User: My target is a bacterial nucleotidyltransferase domain-containing protein: MQQHDDLQTALALLFDNVPTGSKVSLFGSRARGGARVKSDHDFLVIEPRVRDCFAEMVRLSSLLGSALIPADILVLSESTFQRWRREPNSLANHAWREGRIYESVA
My starting binder is a nanobody: EVQLVESGGGLVQAGGSLRLSCVASGISFDFYYTAWYRQPPGNERDWVATIIDDKTKYADSVKGRFTVSRDNAKNTLYLQMNSLEPEDTATYYCWDLMFLIWGQGTLVTVSS

The two are predicted to dock like this:
């Protein structure tokens, strides 16, 4: 219940603050190795082009943090995502196979 | 099945150097998005350094002393640790975000 509200809020904030054509996918506790997770959400953000993944991850994490939604952000460019999508058992492959990629209609 | 195996740990005196290795087994492996973490005895796992593509970032406590590098021919990620301090004593782990896998860890002990 609370996490559903936070998820919708997080997706809205992310899509309002990333380039048009960006995509978002969720990845769960397996990315963190379990009990050490401090955030409720892990997002893979796929942007058409990315100049500095470190800076973009910080920017988006801070955006969600200011809305009281602790989250970890992984940022990939579209070209990197498409390359890694083909690697079996990669995060990108799982996101693509499971069909859990959100897109902005705008 | 891909596994990460760390090695190169051991006992070293303060001021010394070690080079840790993280080797991917099973297949050829890009260390595209990989981090080093360490767990001091009795403490939580702390972030040390991350490499994404050709860019690196370091925790303040190791900046200037530790360097991450790759050798694609050997399917290996390295952590070069210089000017070691007793506070660097920990089990060191590599973690790959593209495959969501941890290594088993290698112990580094820095004596006074």
């Amino acid at each position: 219940m609370q996490q559903h509200d936070d998820l919708q809020t997080a997706l809205a904030l992310l899509f309002d603050n990333v380039p048009t054509g960006s995509k978002v996918s969720l990845f769960g506790s397996r990315a963190r190795g379990g009990a050490r997770v401090k955030s409720d959400h892990d997002f893979l953000v796929i942007e058409p082009r990315v100049r500095d993944c470190f800076a973009e991850m910080v920017r988006l994490s801070s955006l969600l943090g200011s809305a009281l939604i602790p989250a970890d952000i992984l940022v990939l460019s579209e070209s990197t995502f498409q390359r890694w999508r083909r690697e079996p058992n990669s995060l990108a492959n799982h996101a693509w196979r499971e069909g859990r990629i959100y897109e902005s209609v705008a | 099945e891909v596994q990460l195996v760390e090695s190169g740990g051991g006992l070293v005196q303060a001021g010394g150097s070690l080079r840790l290795s993280c080797v991917a087994s099973g297949i050829s492996f890009d260390f595209y998005y990989t981090a080093w973490y360490r767990q001091p005895p009795g403490n939580e796992r702390d972030w040390v350094a991350t490499i994404i593509d050709d860019k690196t970032k370091y925790a303040d406590s190791v900046k200037g002393r530790f360097t991450v590098s790759r050798d694609n021919a050997k399917n290996t990620l390295y952590l070069q640790m210089n000017s070691l301090e007793p506070e660097d004593t920990a089990t060191y782990y590599c973690w790959d975000l593209m495959f969501l896998i941890w290594g088993q860890g290698t112990l580094v002990t820095v004596s006074s």
How does it sit on the target?

Model: All structures and outcomes here are computed predictions, with no binding measurements behind them. Numbering runs sequentially along each chain, without an antibody scheme.

In the binder's CDR1, Asp30 forms a salt bridge with target Arg83, Tyr32 rests against target Thr80 and Trp84, and Tyr33 covers target Met57 and Leu74. CDR2 gathers Thr50, Ile52, Lys55 and Lys57 around target Phe54. In CDR3, Leu97 meets target Leu74, Met98 and Phe99 lie against target Trp84, and Leu100 touches target Ala31. This is the baseline until a variant improves on it.

User: True or false: Y33D+I52V would cost the binder some of its binding.

Model: True, much of the predicted binding is lost. Binder Tyr33 and Ile52 normally cover hydrophobic target residues, the latter Cys53 and Phe54. Adding charge at one and shortening the other may spoil that fit, but the variant has no reliable pose to confirm it.

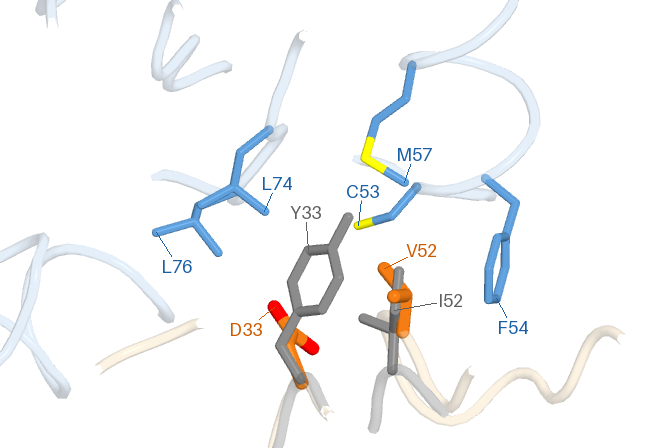
Y33D+I52V is overlaid on the baseline pose, with old side chains gray, new ones orange, and target residues, including Phe54, Met57 and Leu74, blue. Each close-up shows one of several predicted models, with close polar atoms joined by dashes; the text counts only contacts that most of the models share.

User: True or false: the Y32H+I52F variant binds less tightly than the baseline.

Model: True, it is predicted to bind far less tightly. Its placement is uncertain, but histidine may offer target Thr80 and Trp84 less surface than tyrosine does, while phenylalanine may crowd target Cys53 and Phe54.

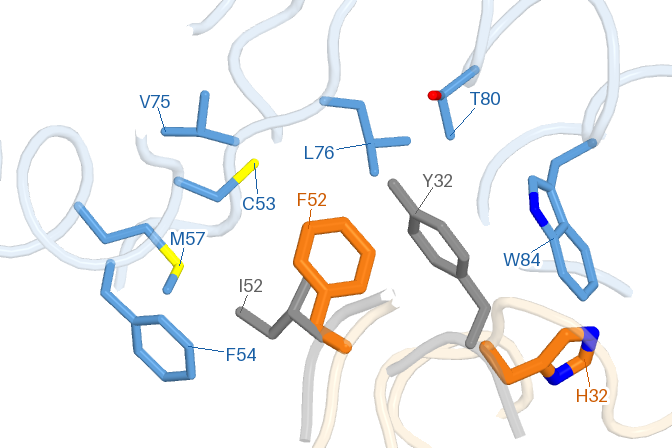
Y32H+I52F is overlaid on the baseline pose near target Cys53, Phe54, Thr80 and Trp84.

User: Could you check whether Y33L+M98L gives the target a stronger partner?

Model: No, a weaker one is predicted. Binder Met98 lies against target Leu76 and Trp84 and shares a backbone hydrogen bond with target Leu91. Both replacements are hydrophobic, so shape may matter too, although their contacts cannot be assigned.

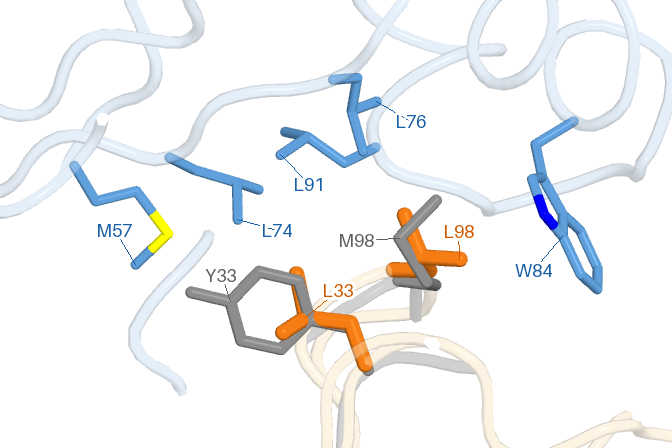
Y33L+M98L is shown with target Met57, Leu74, Leu76, Trp84 and Leu91.

User: Would Y32K+Y33G cost the binder some binding?

Model: Yes, predicted binding falls. The binder gives up the rings that cover target Thr80, Trp84, Met57 and Leu74. No dependable pose emerges, but a flexible, charged lysine and a glycine seem poor replacements for that surface.

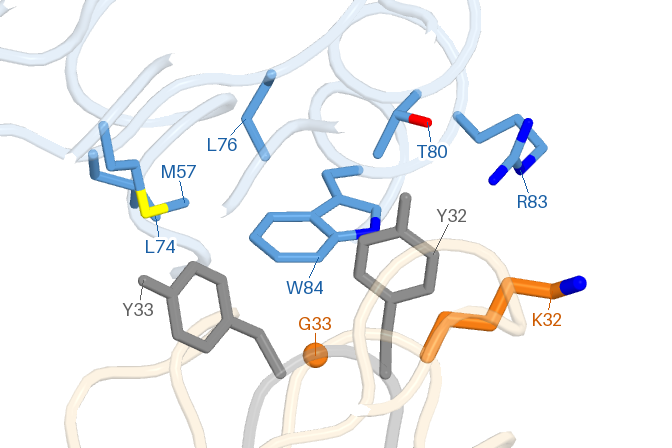
Y32K+Y33G appears beside target Met57, Leu74, Thr80 and Trp84.

User: True or false: D30N+Y32R+T50H+F99M binds less tightly than the baseline.

Model: True, its modelled binding is far weaker. The substitutions remove the charge paired with target Arg83, replace the rings beside target Trp84, and add bulk near target Phe54. Any could contribute, and the new arrangement is unresolved.

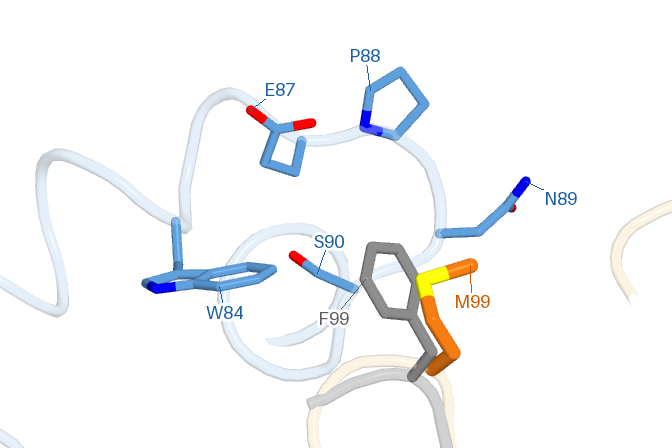
F99M is overlaid on the baseline pose near target Trp84, Asn89 and Ser90.

User: Does Y32L+F99E give the target a stronger partner?

Model: No, a much weaker one is expected. Binder Tyr32 and Phe99 both contact target Trp84, and Phe99 also reaches target Asn89 and Ser90. With no trustworthy pose, I can only infer that losing the rings hurts, or that glutamate is repelled by nearby target Glu87.

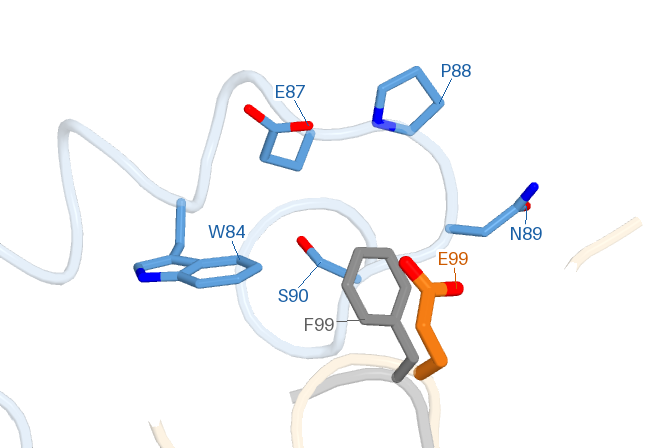
F99E is superimposed on the baseline pose beside target Trp84, Glu87 and Asn89.

User: True or false: D30E+Y32F+I52V+M98A would sacrifice some binding.

Model: True, the predicted loss is large. Most of these substitutions are conservative, but alanine cannot match binder Met98's reach toward target Leu76 and Trp84. That makes it a suspect only, since its effect is not isolated and the variant cannot be placed reliably.

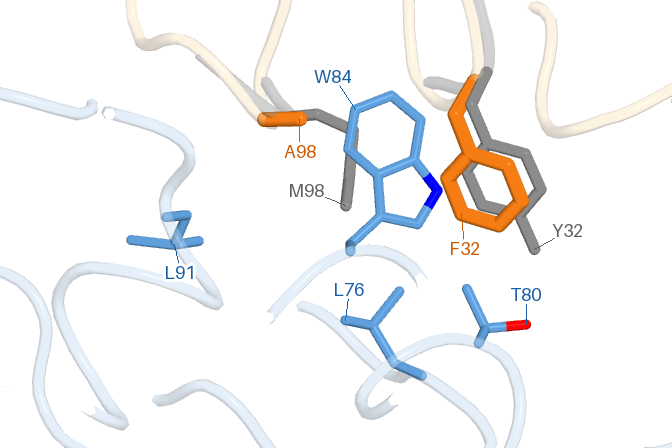
Y32F+M98A is overlaid on the baseline pose with target Leu76, Thr80, Trp84 and Leu91.

User: True or false: the D30T+L100M variant binds less tightly.

Model: False, predicted binding is roughly equal. Binder position 30 trades its salt bridge with target Arg83 for contact with target Trp84. Binder Met100 still touches target Ala31 and also reaches target Leu91. These changes may offset each other or matter little, and the baseline stays.

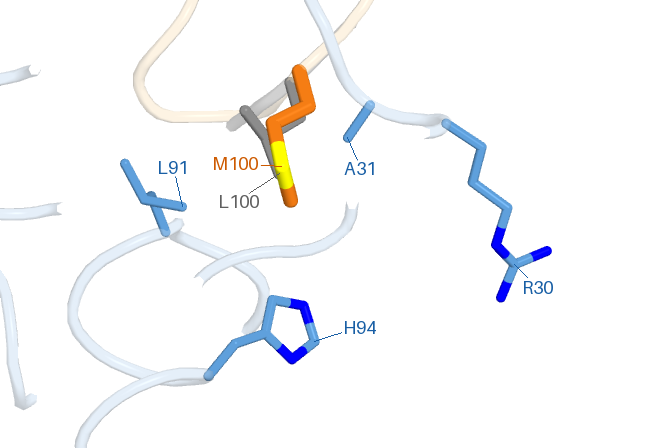
L100M is shown with target Arg30, Ala31, Leu91 and His94.

User: Could you check whether F29S+T56S+K57R+L100R makes a stronger partner?

Model: Yes, a stronger one is predicted, and all these substitutions enter the baseline. Binder Phe29 has no lasting contact, whereas Ser29 touches target Trp84 and hydrogen-bonds to target Glu87 through both backbone and side chain. Neighbouring binder Ser28 now bonds to that glutamate too.

Where binder Leu100 touches target Ala31, Arg100 lies against target Phe27, hydrogen-bonds to the backbone of target Arg30 and forms a salt bridge with target Asp42. Binder Ser56 still only grazes target Phe54, and Arg57 rests on that ring as lysine does. The new polar contacts plausibly outweigh the loss of binder Asp30's salt bridge, though no single substitution can take the credit.

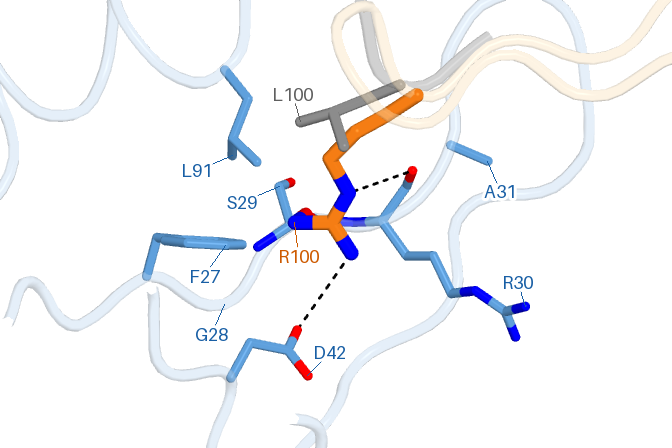
L100R appears among target Phe27, Arg30, Ala31 and Asp42.

User: True or false: S28K+F99W would cost this baseline some binding.

Model: True, computed binding drops. Binder Lys28 loses serine's hydrogen bonds to target Glu87, and binder Ser29 also lets go. Binder Trp99 keeps target Trp84 and Glu87 but loses Asn89 and Ser90. Gains elsewhere, including the restored salt bridge to target Arg83, apparently fail to compensate.

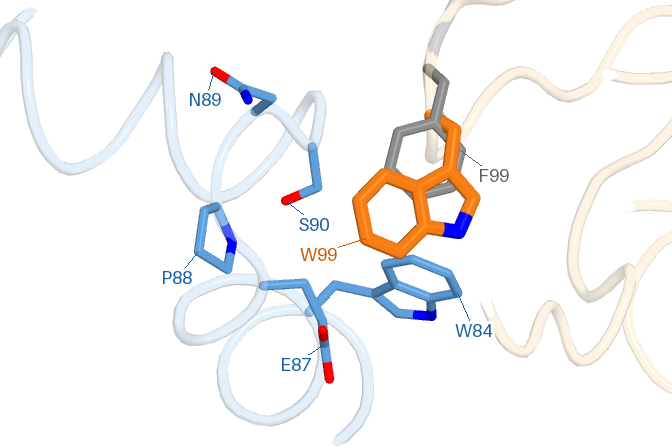
F99W is shown with target Trp84, Glu87, Asn89 and Ser90.

User: Does K55N+S56T bind less tightly than the baseline?

Model: No, modelled binding is about equal, so the baseline stays. Binder Asn55 keeps lysine's contact with target Phe54 but loses that with target Asp52, which therefore seems dispensable. Binder position 56 only brushes the same ring as either serine or threonine.

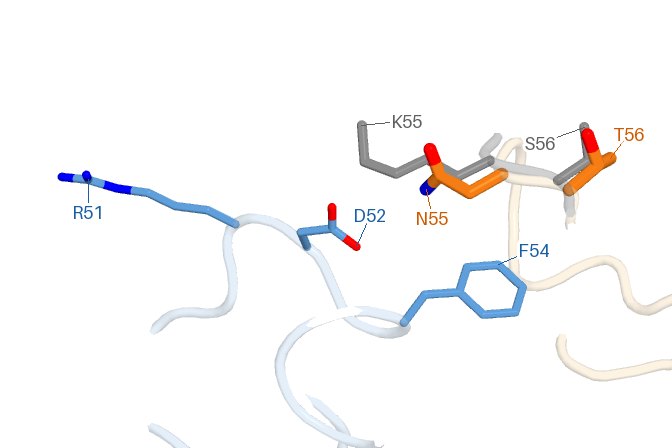
K55N+S56T appears beside target Arg51, Asp52 and Phe54.

User: Would I52A+K55G+F99L+R100G give the target a stronger partner?

Model: No, a far weaker one is predicted. The substitutions trim the side chains around target Phe54, remove a ring beside target Trp84, and delete the arginine paired with target Asp42. The pose is unresolved, but so much lost surface is a likely cause.

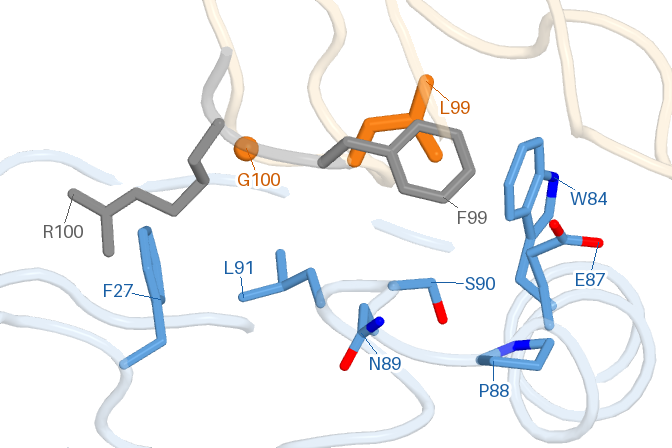
F99L+R100G is overlaid on the baseline pose near target Phe27, Trp84 and Glu87.

User: True or false: I27T+S29G+R57E+F99M would cost some binding.

Model: True, binding is predicted to fall. Binder Thr27 gains a hydrogen bond to target Glu87, but Gly29 loses serine's bonds there. Binder Glu57 leaves target Phe54, perhaps repelled by target Asp52, and binder Met99 keeps only target Trp84. The pose also shifts, making new contacts elsewhere while pulling binder Tyr32 off target Thr80 and Trp84, and binder Tyr33 off target Met57.

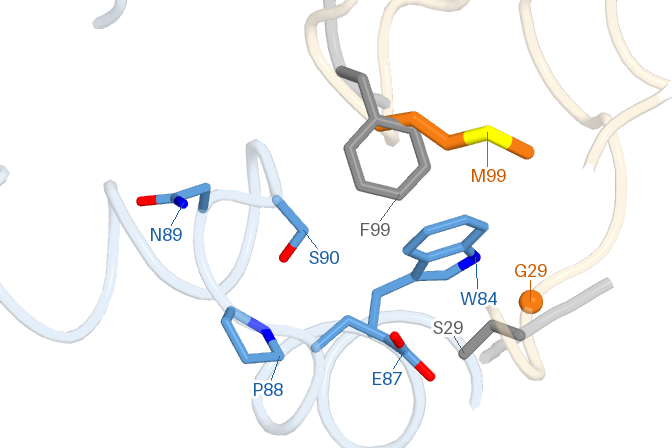
S29G+F99M is shown with target Trp84, Glu87, Asn89 and Ser90.

User: True or false: the S28T+L97V variant binds less tightly than the baseline.

Model: False, it is predicted to bind more tightly and becomes the baseline. Binder Thr28 retains a hydroxyl and the hydrogen bonds to target Glu87, while binder Val97 meets target Leu74 as leucine does. These unchanged contacts do not explain the gain.

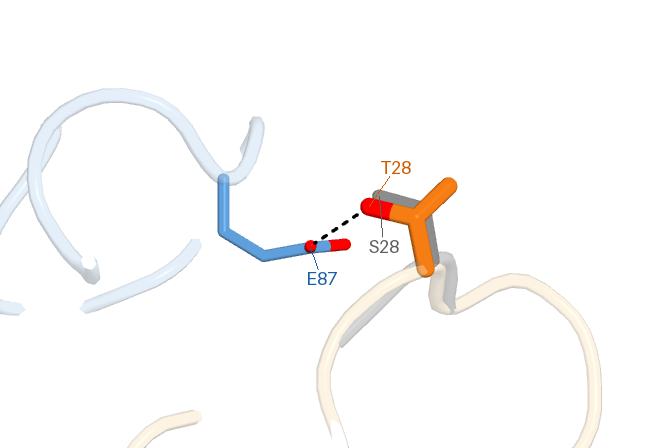
S28T appears beside target Glu87.

User: Could you check whether I52V+R57L makes a stronger partner?

Model: No, a weaker one is expected. In this baseline, binder Ile52 reaches target Met57, and binder Arg57 forms a salt bridge with target Asp52. The substitutions lose both contacts while staying on target Phe54. Binder Lys55 takes over the salt bridge, but that apparently does not make up for the shorter side chains.

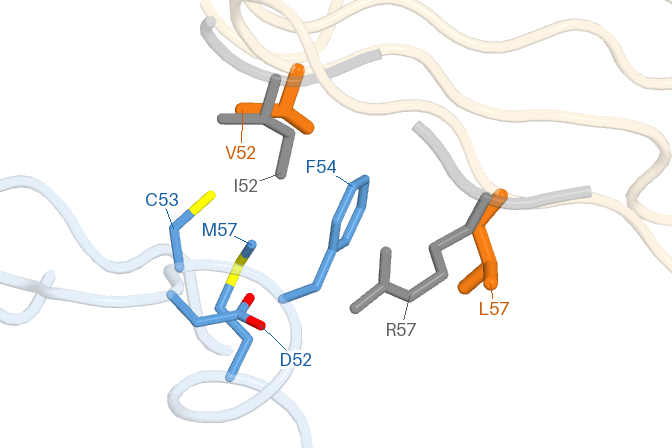
I52V+R57L is shown with target Asp52, Cys53, Phe54 and Met57.

User: True or false: F31L+Y33F would cost the binder some binding.

Model: False, it gains predicted binding and becomes the baseline. Binder position 31 has no persistent target contact either way, and binder Phe33 covers target Met57 and Leu74 as tyrosine does. Dropping the hydroxyl may suit that hydrophobic patch, but the contacts do not reveal which substitution helps.

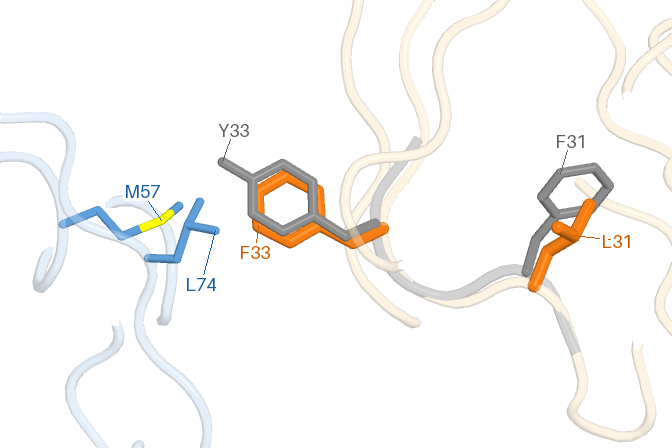
F31L+Y33F is shown with target Met57 and Leu74.

User: Which design is best overall?

Model: The predictions favor S28T+F29S+F31L+Y33F+T56S+K57R+L97V+L100R: EVQLVESGGGLVQAGGSLRLSCVASGITSDLYFTAWYRQPPGNERDWVATIIDDKSRYADSVKGRFTVSRDNAKNTLYLQMNSLEPEDTATYYCWDVMFRIWGQGTLVTVSS
Its predicted binding is far better than the starting design's, with moderate confidence in the modelled interface.

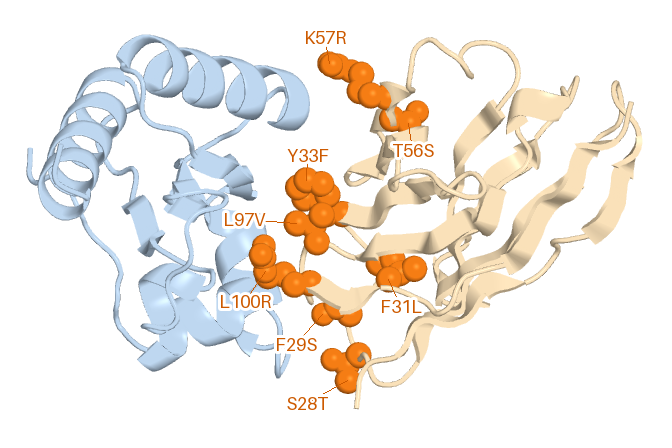
The whole final complex shows the target in pale blue and the binder in pale orange, with side chains that differ from the start as orange spheres.

User: What does this target want from a binder?

Model: The predictions favor well-fitted hydrophobic contacts supported by polar ones. On the binder, that means aromatic Tyr32 and Phe99 with flexible Met98 around target Trp84, Phe33 and Val97 on target Leu74, and Ile52 against target Cys53 and Phe54.

They also favor small hydroxyl side chains at binder positions 28 and 29 for target Glu87, and arginine at 57 for target Asp52 and Phe54. Binder Arg100 lies against target Phe27, though its salt bridge with target Asp42 does not persist in the final design. Binder positions 55 and 56 appear to tolerate modest polar changes.

Variants fare worse in the predictions when they put charge at binder positions 32, 33 or 99, replace Ile52, Met98 or Phe99, or break the hydrogen bonds from 28 and 29. Because those substitutions all come in combinations, the safest lesson is to avoid disturbing several of these contacts at once.